Side-chain changes in a nanobody designed against a START-like protein

The target was a START-like domain-containing protein from Spirosomataceae, with this sequence: MTKHKFVTEFPFKTSPKVLFNYINSAGGLQQWFANHVSIDSDQNYIFEWDETLHKATHVSRPGKSARFDFLDADEGNSLEFKLILGELDGSTYLRISDTSDNDDDDELQDLWEGLISDLKDIVGG

The starting binder, a nanobody numbered sequentially along its chain, was: QVQLVESGGGLVQAGGSLRLSCAASGSNSGFLFMGWYRQAPGKQRELVAAIIYQGPIEYADSVKGRFTLSRDNAKNTVYLQMNSLKPEDTAVYYCNVANARSYWGQGTQVTVSS

The two are predicted to dock like this:
């Protein structure tokens, strides 16, 4: 079974330091991405949507990226958030790499646009 | 505010089919989680079918092979195609969508007569 990798980028006006807190912490992710986010005793992240639980390993490059590799029933799925400085415009870009069985890029783009719009409302742009 | 409009419930004979739909309005975003729960009188609410955006679709064991979840993200709508219905499927069916916040429909009654 072959997973599909989807990549998209969004510009942000907020600082990389502020934005990083929202992509690399349980408390930050809980504000826009999942109902509840916790970290277990093995340092795995647990994302909850309406009583369903999705566990992932977590690897961070401080101030630069956060990567989640899902486990159990979600094995092979992954999500990476990467902060990139746009040298021409000085903006911070968030690159999202989303690997899953979902190969509908138009669907995924629409989904991420809406989610990022919500995140922008929280962080001020 | 997000509003969920459920439709498609009703009375059907055993072996029949129904298609439930749930349209979400008032949100600019799609939803990472979309699904259906059901509750029969005197029983606890149970998950029927749900999808996180990455997949796969989760189904309750009792409906696998008979029910099919699908979604149309452009319309923020989730569907539940229910085939080969049984009297045990009789319940109020609730639509549910979520990102950081959860939203629930008011429920639509499905009654399967023998």
């Amino acid at each position: 079974m072959t997973k599909h990798k989807f990549v998209t980028e969004f510009p942000f006006k907020t600082s990389p330091k502020v934005l990083f807190n929202y992509i690399n912490s349980a408390g930050g992710l809980q504000q826009w991405f999942a109902n509840h986010v916790s970290i277990d005793s093995d340092q795995n992240y647990i994302f909850e949507w309406d009583e369903t639980l999705h566990k992932a390993t977590h690897v961070s490059r401080p101030g630069k990226s956060a990567r989640f590799d899902f486990l159990d029933a979600d094995e092979g799925n992954s999500l990476e958030f990467k902060l990139i400085l746009g040298e021409l415009d000085g903006s911070t870009y968030l690159r999202i790499s989303d690997t899953s069985d979902n190969d509908d890029d138009d669907e995924l783009q629409d989904l991420w646009e809406g989610l990022i719009s919500d995140l922008k409302d929280i962080v001020g742009g | 505010q997000v509003q969920l409009v459920e439709s498609g419930g009703g009375l059907v004979q055993a072996g029949g089919s129904l298609r439930l739909s749930c349209a979400a309005s008032g949100s600019n975003s799609g939803f990472l989680f979309m699904g259906w729960y059901r509750q029969a009188p005197g029983k606890q609410r149970e998950l029927v079918a749900a999808i996180i955006y990455q997949g796969p679709i989760e189904y309750a064991d009792s409906v696998k092979g008979r029910f099919t979840l699908s979604r149309d993200n452009a319309k923020n709508t989730v569907y539940l195609q229910m085939n080969s219905l049984k009297p045990e499927d009789t319940a109020v069916y609730y639509c549910n969508v979520a990102n950081a916040r959860s939203y629930w429909g008011q429920g639509t009654q499905v009654t399967v007569s023998s």

All structures and binding outcomes described here were computed, and none was measured in an assay.

The first variant was N96M, in CDR3, where the asparagine had packed against and hydrogen-bonded to target D50. The change was predicted to be neutral, so the starting design remained the baseline. Methionine kept the packing but could not make the hydrogen bond. Binder Y37 shifted its own bond from the backbone of D50 to the side chain, which may have compensated.

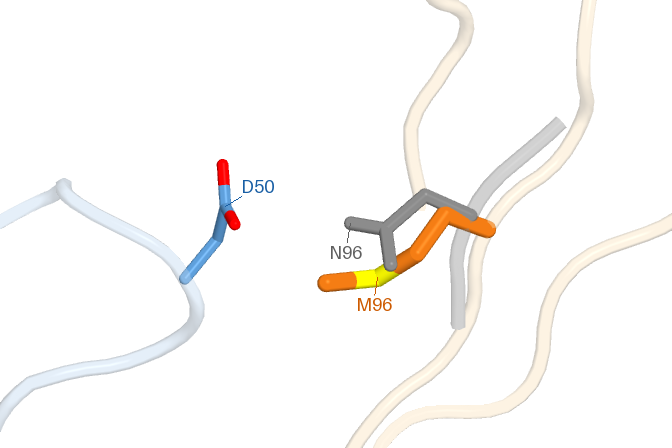
N96M beside target D50, with the old side chain in gray, the new one in orange and the target in blue. Dashes in these pictures mark polar contacts in a single prediction; the description keeps to bonds found in a majority of the models.

G55M gave a side chain to a CDR2 glycine whose backbone had hydrogen-bonded to target N77. This was predicted to boost binding, and the variant became the baseline. Methionine lay against target H54, D72 and A73, while binder Q54 took over the backbone bond to N77 and reached target F70. The flexible, nonpolar chain probably helped by covering surface that glycine could not.

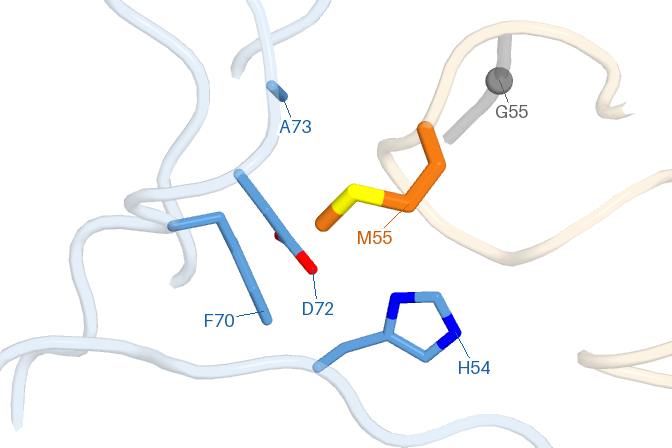
G55M with target H54, F70, D72 and A73.

G30W/Q54I/A100M altered all three CDRs. Binder G30 had only grazed target L111, and A100 had rested on target W32. Binder Q54 had packed on target F70 and hydrogen-bonded to N77, S78 and D98. The variant was inferior by the score and was dropped. Tryptophan reached target D110 and L111, and methionine added target Q31, but isoleucine made none of the glutamine's hydrogen bonds. Their loss was a plausible cost, although no single change could be blamed.

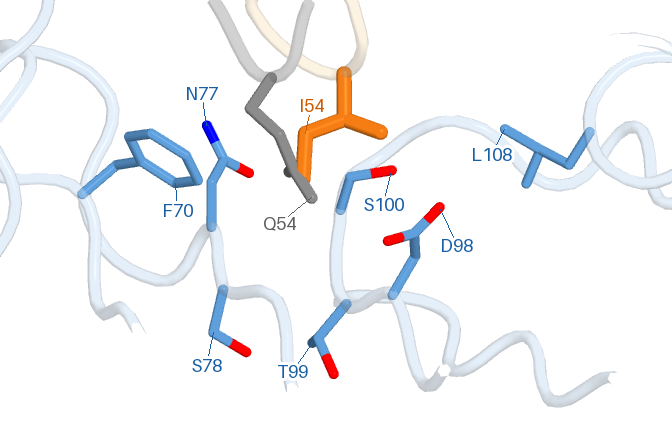
Q54I among target F70, N77, S78, D98 and S100.

I52E replaced a CDR2 isoleucine that lay against target T52 and H54, both on a strand. It was predicted to be strongly deleterious and was discarded. Glutamate hydrogen-bonded to both residues, yet binder L32 lost target L111 and binder F33 lost target W49. The new bonds probably could not repay the cost of partly burying a charge and loosening the hydrophobic contacts nearby.

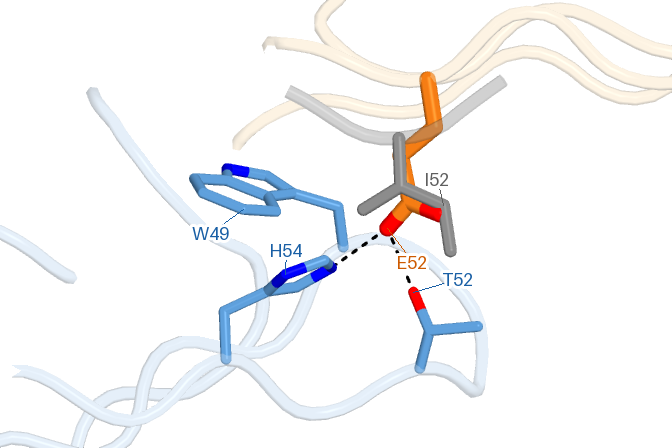
I52E with target W49, T52 and H54.

L32F enlarged a CDR1 leucine that sat in a hydrophobic cluster formed by target F33, W49, L111 and L115. The change was predicted to diminish binding, and leucine was retained. The ring reached target W112 in place of L111, while binder Y53 lost its contacts with target F33 and W49. A likely reading was that the larger residue crowded a site shared with Y53.

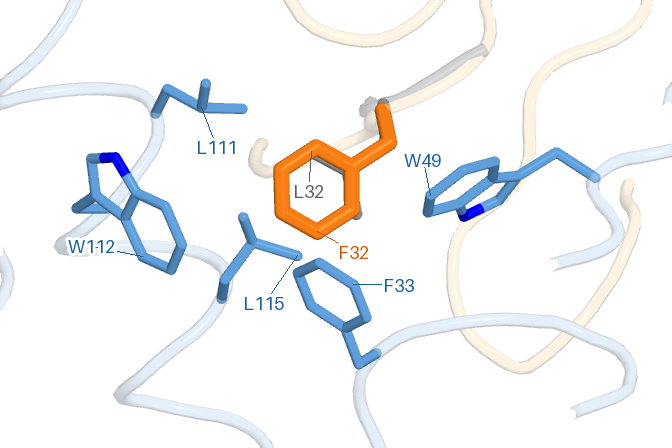
L32F among target F33, W49, L111, W112 and L115.

A100S added a hydroxyl to the CDR3 alanine that packed on target W32 and bonded through its backbone to target N35. The variant was about level by the score, leaving the baseline unchanged. Serine kept both interactions and added a hydrogen bond to the backbone of target Q31. Such a bond may gain little when it merely replaces one to water.

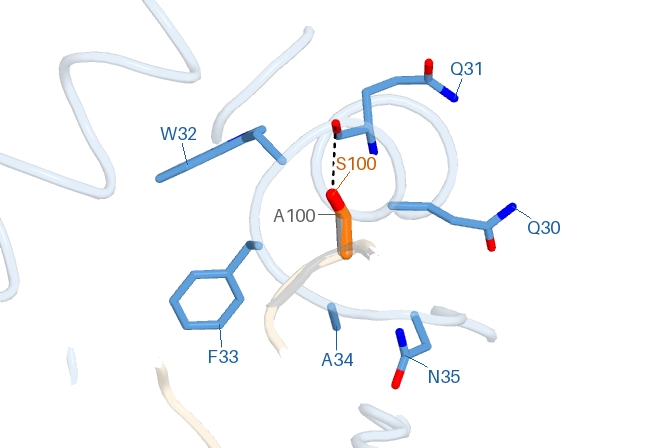
A100S with target Q31, W32 and N35.

S29R/L32M/N99S combined two changes in CDR1 with one in CDR3. Binder S29 had scarcely touched target G114, and L32 had occupied the hydrophobic cluster. Binder N99 had packed on target L115 and made backbone hydrogen bonds with N35. Together the changes were predicted to diminish binding sharply, and none was kept. Arginine settled on G114 and methionine retained the leucine's partners, but serine no longer reached L115. Binder Y53 and Q54 also lost contacts, so the cost may have been spread across the interface.

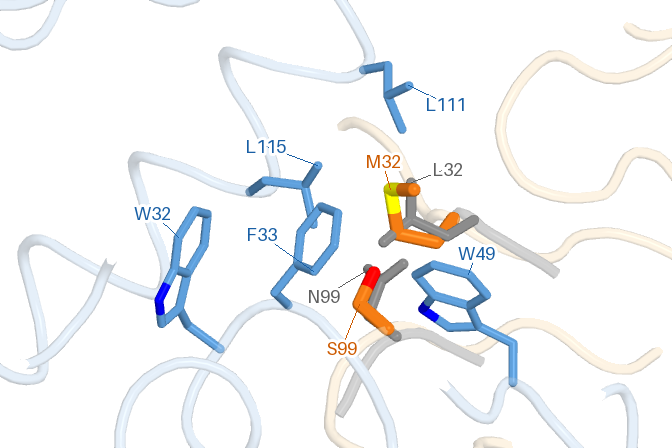
N99S and L32M with target W32, F33, W49, L111 and L115.

G30R changed the CDR1 glycine that made only glancing contact with target L111. It was predicted to be beneficial and joined G55M in the baseline. Arginine packed along D110 and L111 on the target helix. Its long aliphatic stem could cover the leucine while its positive tip lay near acidic residues, a likely reason for the gain. Tryptophan had touched the same pair in an inferior variant, but its companion changes prevented a direct comparison.

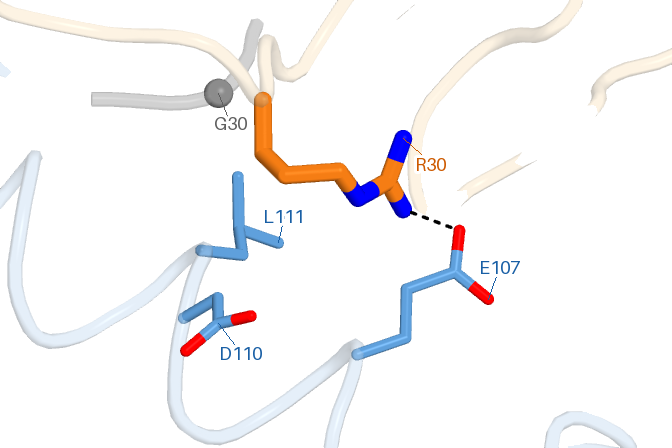
G30R with target E107, D110 and L111.

In L32I/A98G/A100W, the residues replaced were the leucine in the hydrophobic cluster, an alanine lightly touching target N35, W49 and D50, and the alanine on target W32. This variant was far inferior by the score and was set aside. Isoleucine failed to reach target L111, glycine made no lasting contact, and tryptophan added target Q31. Binder Y53 lost packing on target L79 and D98. A poorer fit at position 32 and a looser CDR3 were both possible causes.

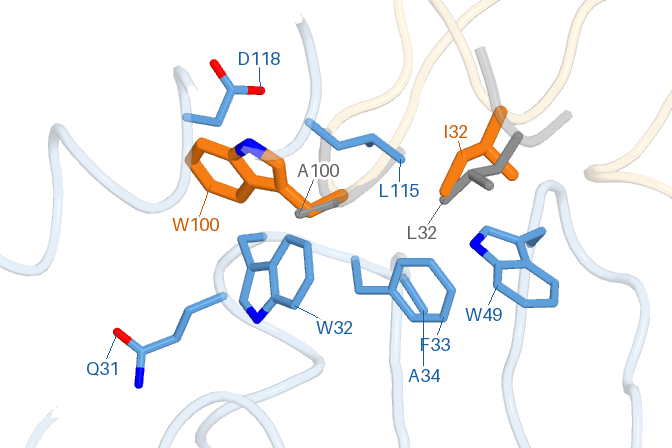
A100W and L32I with target Q31, W32, F33, W49 and L115.

M34V/I52T/N96M came next. Binder M34 had no stable contact with the target, I52 lay against target W49, T52 and H54, and N96 hydrogen-bonded to target D50. The combination was predicted to boost binding, and all three changes entered the baseline. Valine still made no steady contact, threonine packed on target W49 and T52, and methionine packed on D50. New hydrogen bonds joined the backbone of binder Y53 to target H54 and that of binder N99 to target W49, suggesting that the loops had settled slightly differently. N96M alone had been neutral earlier, but the credit could not be divided here. Unlike glutamate, threonine was at least tolerated at position 52, perhaps because it is compact and uncharged.

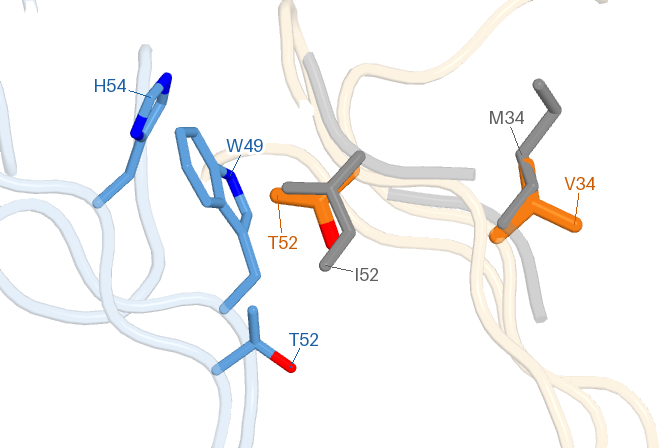
I52T and M34V with target W49, T52 and H54.

M55L exchanged the CDR2 methionine, then resting on target H54 and D72, for a branched side chain. The prediction was neutral, and methionine stayed. Leucine touched the same residues along with target A73. This patch seemed to accept a medium-sized nonpolar group without being particular about its shape.

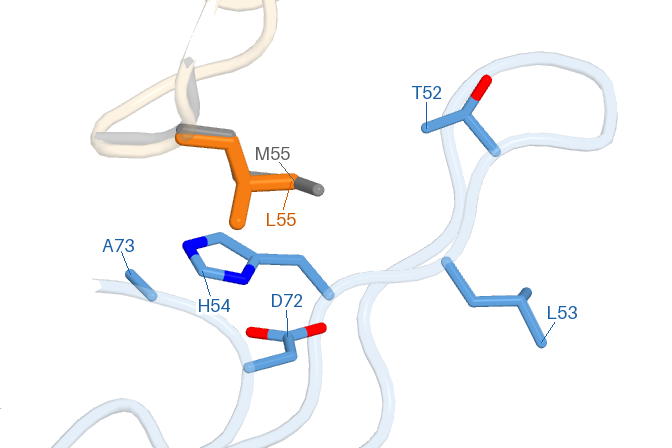
M55L with target H54, D72 and A73.

R101D reversed the charge of a CDR3 residue that only brushed target N35. It was predicted to be highly deleterious and was not adopted. Aspartate brushed N35 just as lightly, so the local contacts did not explain the result. Farther away, binder Y53 lost its packing on target F33 and its bond to H54. Repulsion from an acidic target, or a change in loop shape, may have been responsible.

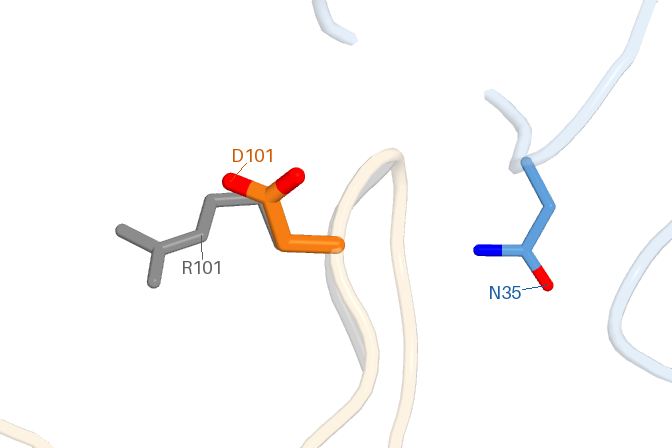
R101D beside target N35.

L32Y/Y53I/R101F replaced the cluster leucine, the arginine near target N35 and a CDR2 tyrosine. That tyrosine had packed on target F33, F70, D98, L111 and W112, with hydrogen bonds to D98 and H54. The predicted effect was a large loss of binding, and the baseline stood. Tyrosine at position 32 missed target L115, and phenylalanine barely met target Q31 and N35. Isoleucine lay against target N102, E107, L108 and L111, away from the aromatic residues and without hydrogen bonds. Losing so well connected a tyrosine probably mattered, though this variant did not isolate it.

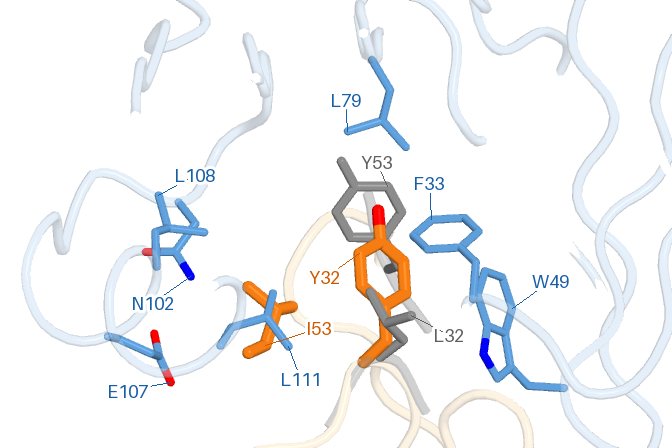
Y53I and L32Y with target F33, W49, E107, L108 and L111, the old binder laid onto the new pose.

F33P put proline in place of the binder's CDR1 phenylalanine, which packed on target W49 and T52. The change was predicted to be severely deleterious and was rejected. No reliable binding pose emerged, so new contacts could not be assigned. Proline removes both the aromatic ring and a backbone hydrogen-bond donor, and either loss could have unsettled the interface.

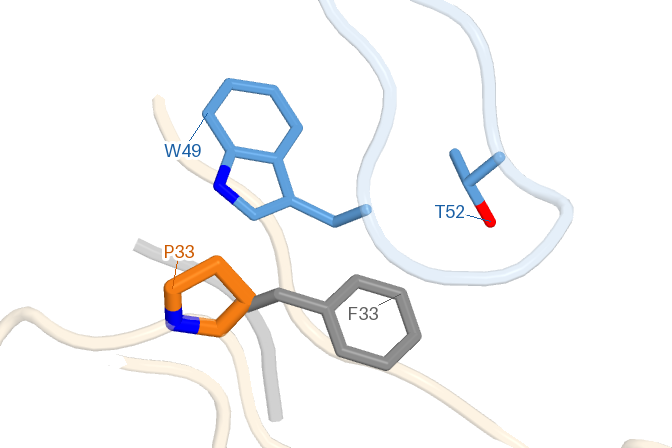
F33P with target W49 and T52, the variant laid onto the earlier design's pose.

L32Y/F33I/A100T changed the leucine in the cluster, the phenylalanine on target W49 and T52, and the alanine on target W32. By the score it was greatly inferior, and it too was dropped. The model could not place this binder with confidence. Altering two adjacent residues that both packed on W49 may have removed a main hydrophobic anchor, but the individual effects remained unknown.

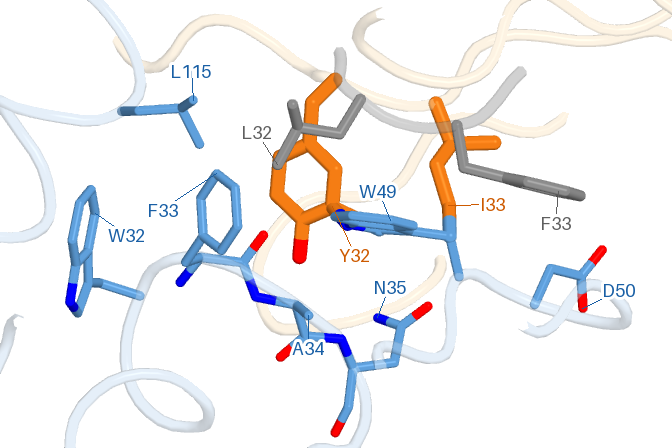
L32Y and F33I with target W32, F33, W49 and L115.

N99W replaced the CDR3 asparagine that packed on target L115 and whose backbone bonded to target N35 and W49. Binding was predicted to diminish greatly, so asparagine was kept. The variant had no dependable pose. Although backbone bonds need no particular side chain, they do need a close approach, which the bulky indole may have prevented.

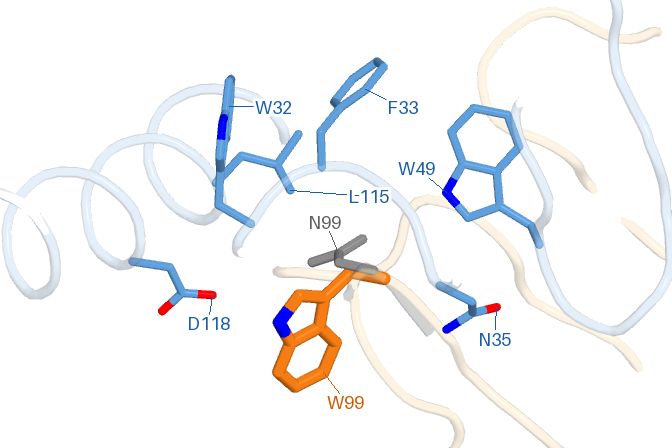
N99W with target W32, F33, N35, W49, L115 and D118.

S102H enlarged a CDR3 serine that hydrogen-bonded to target N35. The variant was much inferior by the score and was not carried forward. Histidine kept a hydrogen bond to N35 and also packed against it, so the contacts offered no clear explanation. The ring may have strained the loop where serine fitted easily.

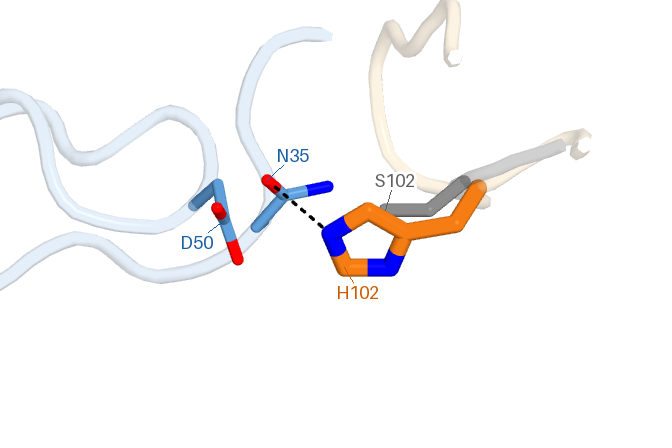
S102H with target N35 and D50.

Y53D changed, on its own, the CDR2 tyrosine that packed among target F33, F70, L111 and W112 and hydrogen-bonded to D98. It was predicted to be strongly deleterious, and tyrosine remained. No trustworthy pose was found. In the same position, a short, charged side chain would leave the hydrophobic site unfilled and bring a negative charge toward D98, which probably explained the loss.

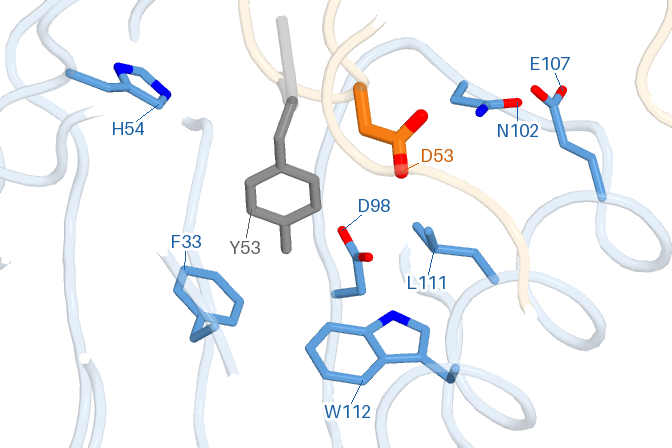
Y53D with target F33, H54, D98, L111 and W112, the variant laid onto the earlier design's pose.

E58G removed the side chain of a CDR2 glutamate that had only slight contact with target T52. The change was predicted to diminish binding substantially and was discarded. Glycine made no stable contact, and the hydrogen bonds from binder Y53 to target H54 and from binder N73 to target D104 disappeared. So little direct contact could hardly explain the outcome. Glycine may instead have loosened the structure supporting CDR2.

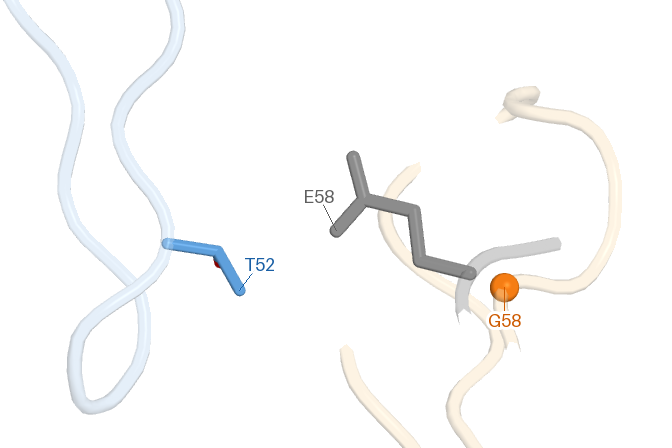
E58G beside target T52.

The best design overall carried G30R/M34V/I52T/G55M/N96M. It was far superior to the start by the score, and its interface was modelled with confidence. Its sequence was: QVQLVESGGGLVQAGGSLRLSCAASGSNSRFLFVGWYRQAPGKQRELVAAITYQMPIEYADSVKGRFTLSRDNAKNTVYLQMNSLKPEDTAVYYCMVANARSYWGQGTQVTVSS

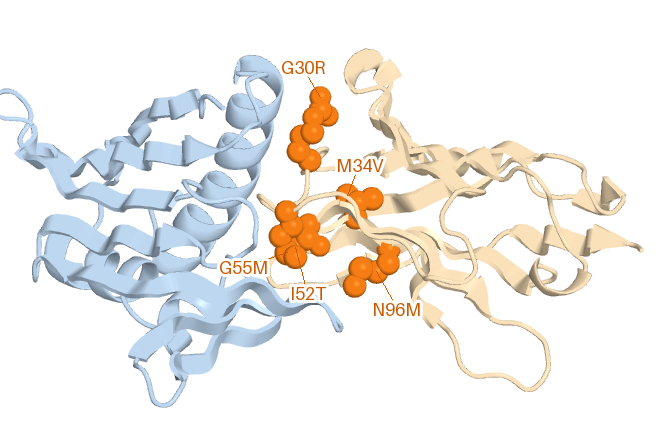
The whole final complex, with the target in pale blue, the binder in pale orange and the side chains that differ from the start as orange spheres.

The predictions favored a closely fitted hydrophobic center. Leucine at binder position 32 suited the cluster of target F33, W49, L111 and L115, and every variant that replaced it was inferior, although only phenylalanine was tested alone. Binder F33 supplied an aromatic ring against target W49, and binder Y53 combined aromatic packing with a hydrogen bond to target D98. Beside them, the favored designs had a compact, uncharged residue at position 52 and a glutamine at 54 bonding to target N77, S78 and D98. In CDR3, they kept the modestly sized N99 and S102 against target N35, with alanine or serine acceptable at 100.

The clearest predicted gains came from giving side chains to two glycines at the rim. Position 55 favored methionine or leucine against target H54 and D72. Position 30 favored arginine, which formed a salt bridge with target D110 in the final model, near the one between binder R71 and target E107. The predictions argued against negative charge at binder positions 52, 53 and 101, bulky rings at 32, 99 and 102, proline at 33 and glycine at 58. Extra hydrogen bonds alone did not ensure better predicted binding, and residues that scarcely touched the target were not always safe to change.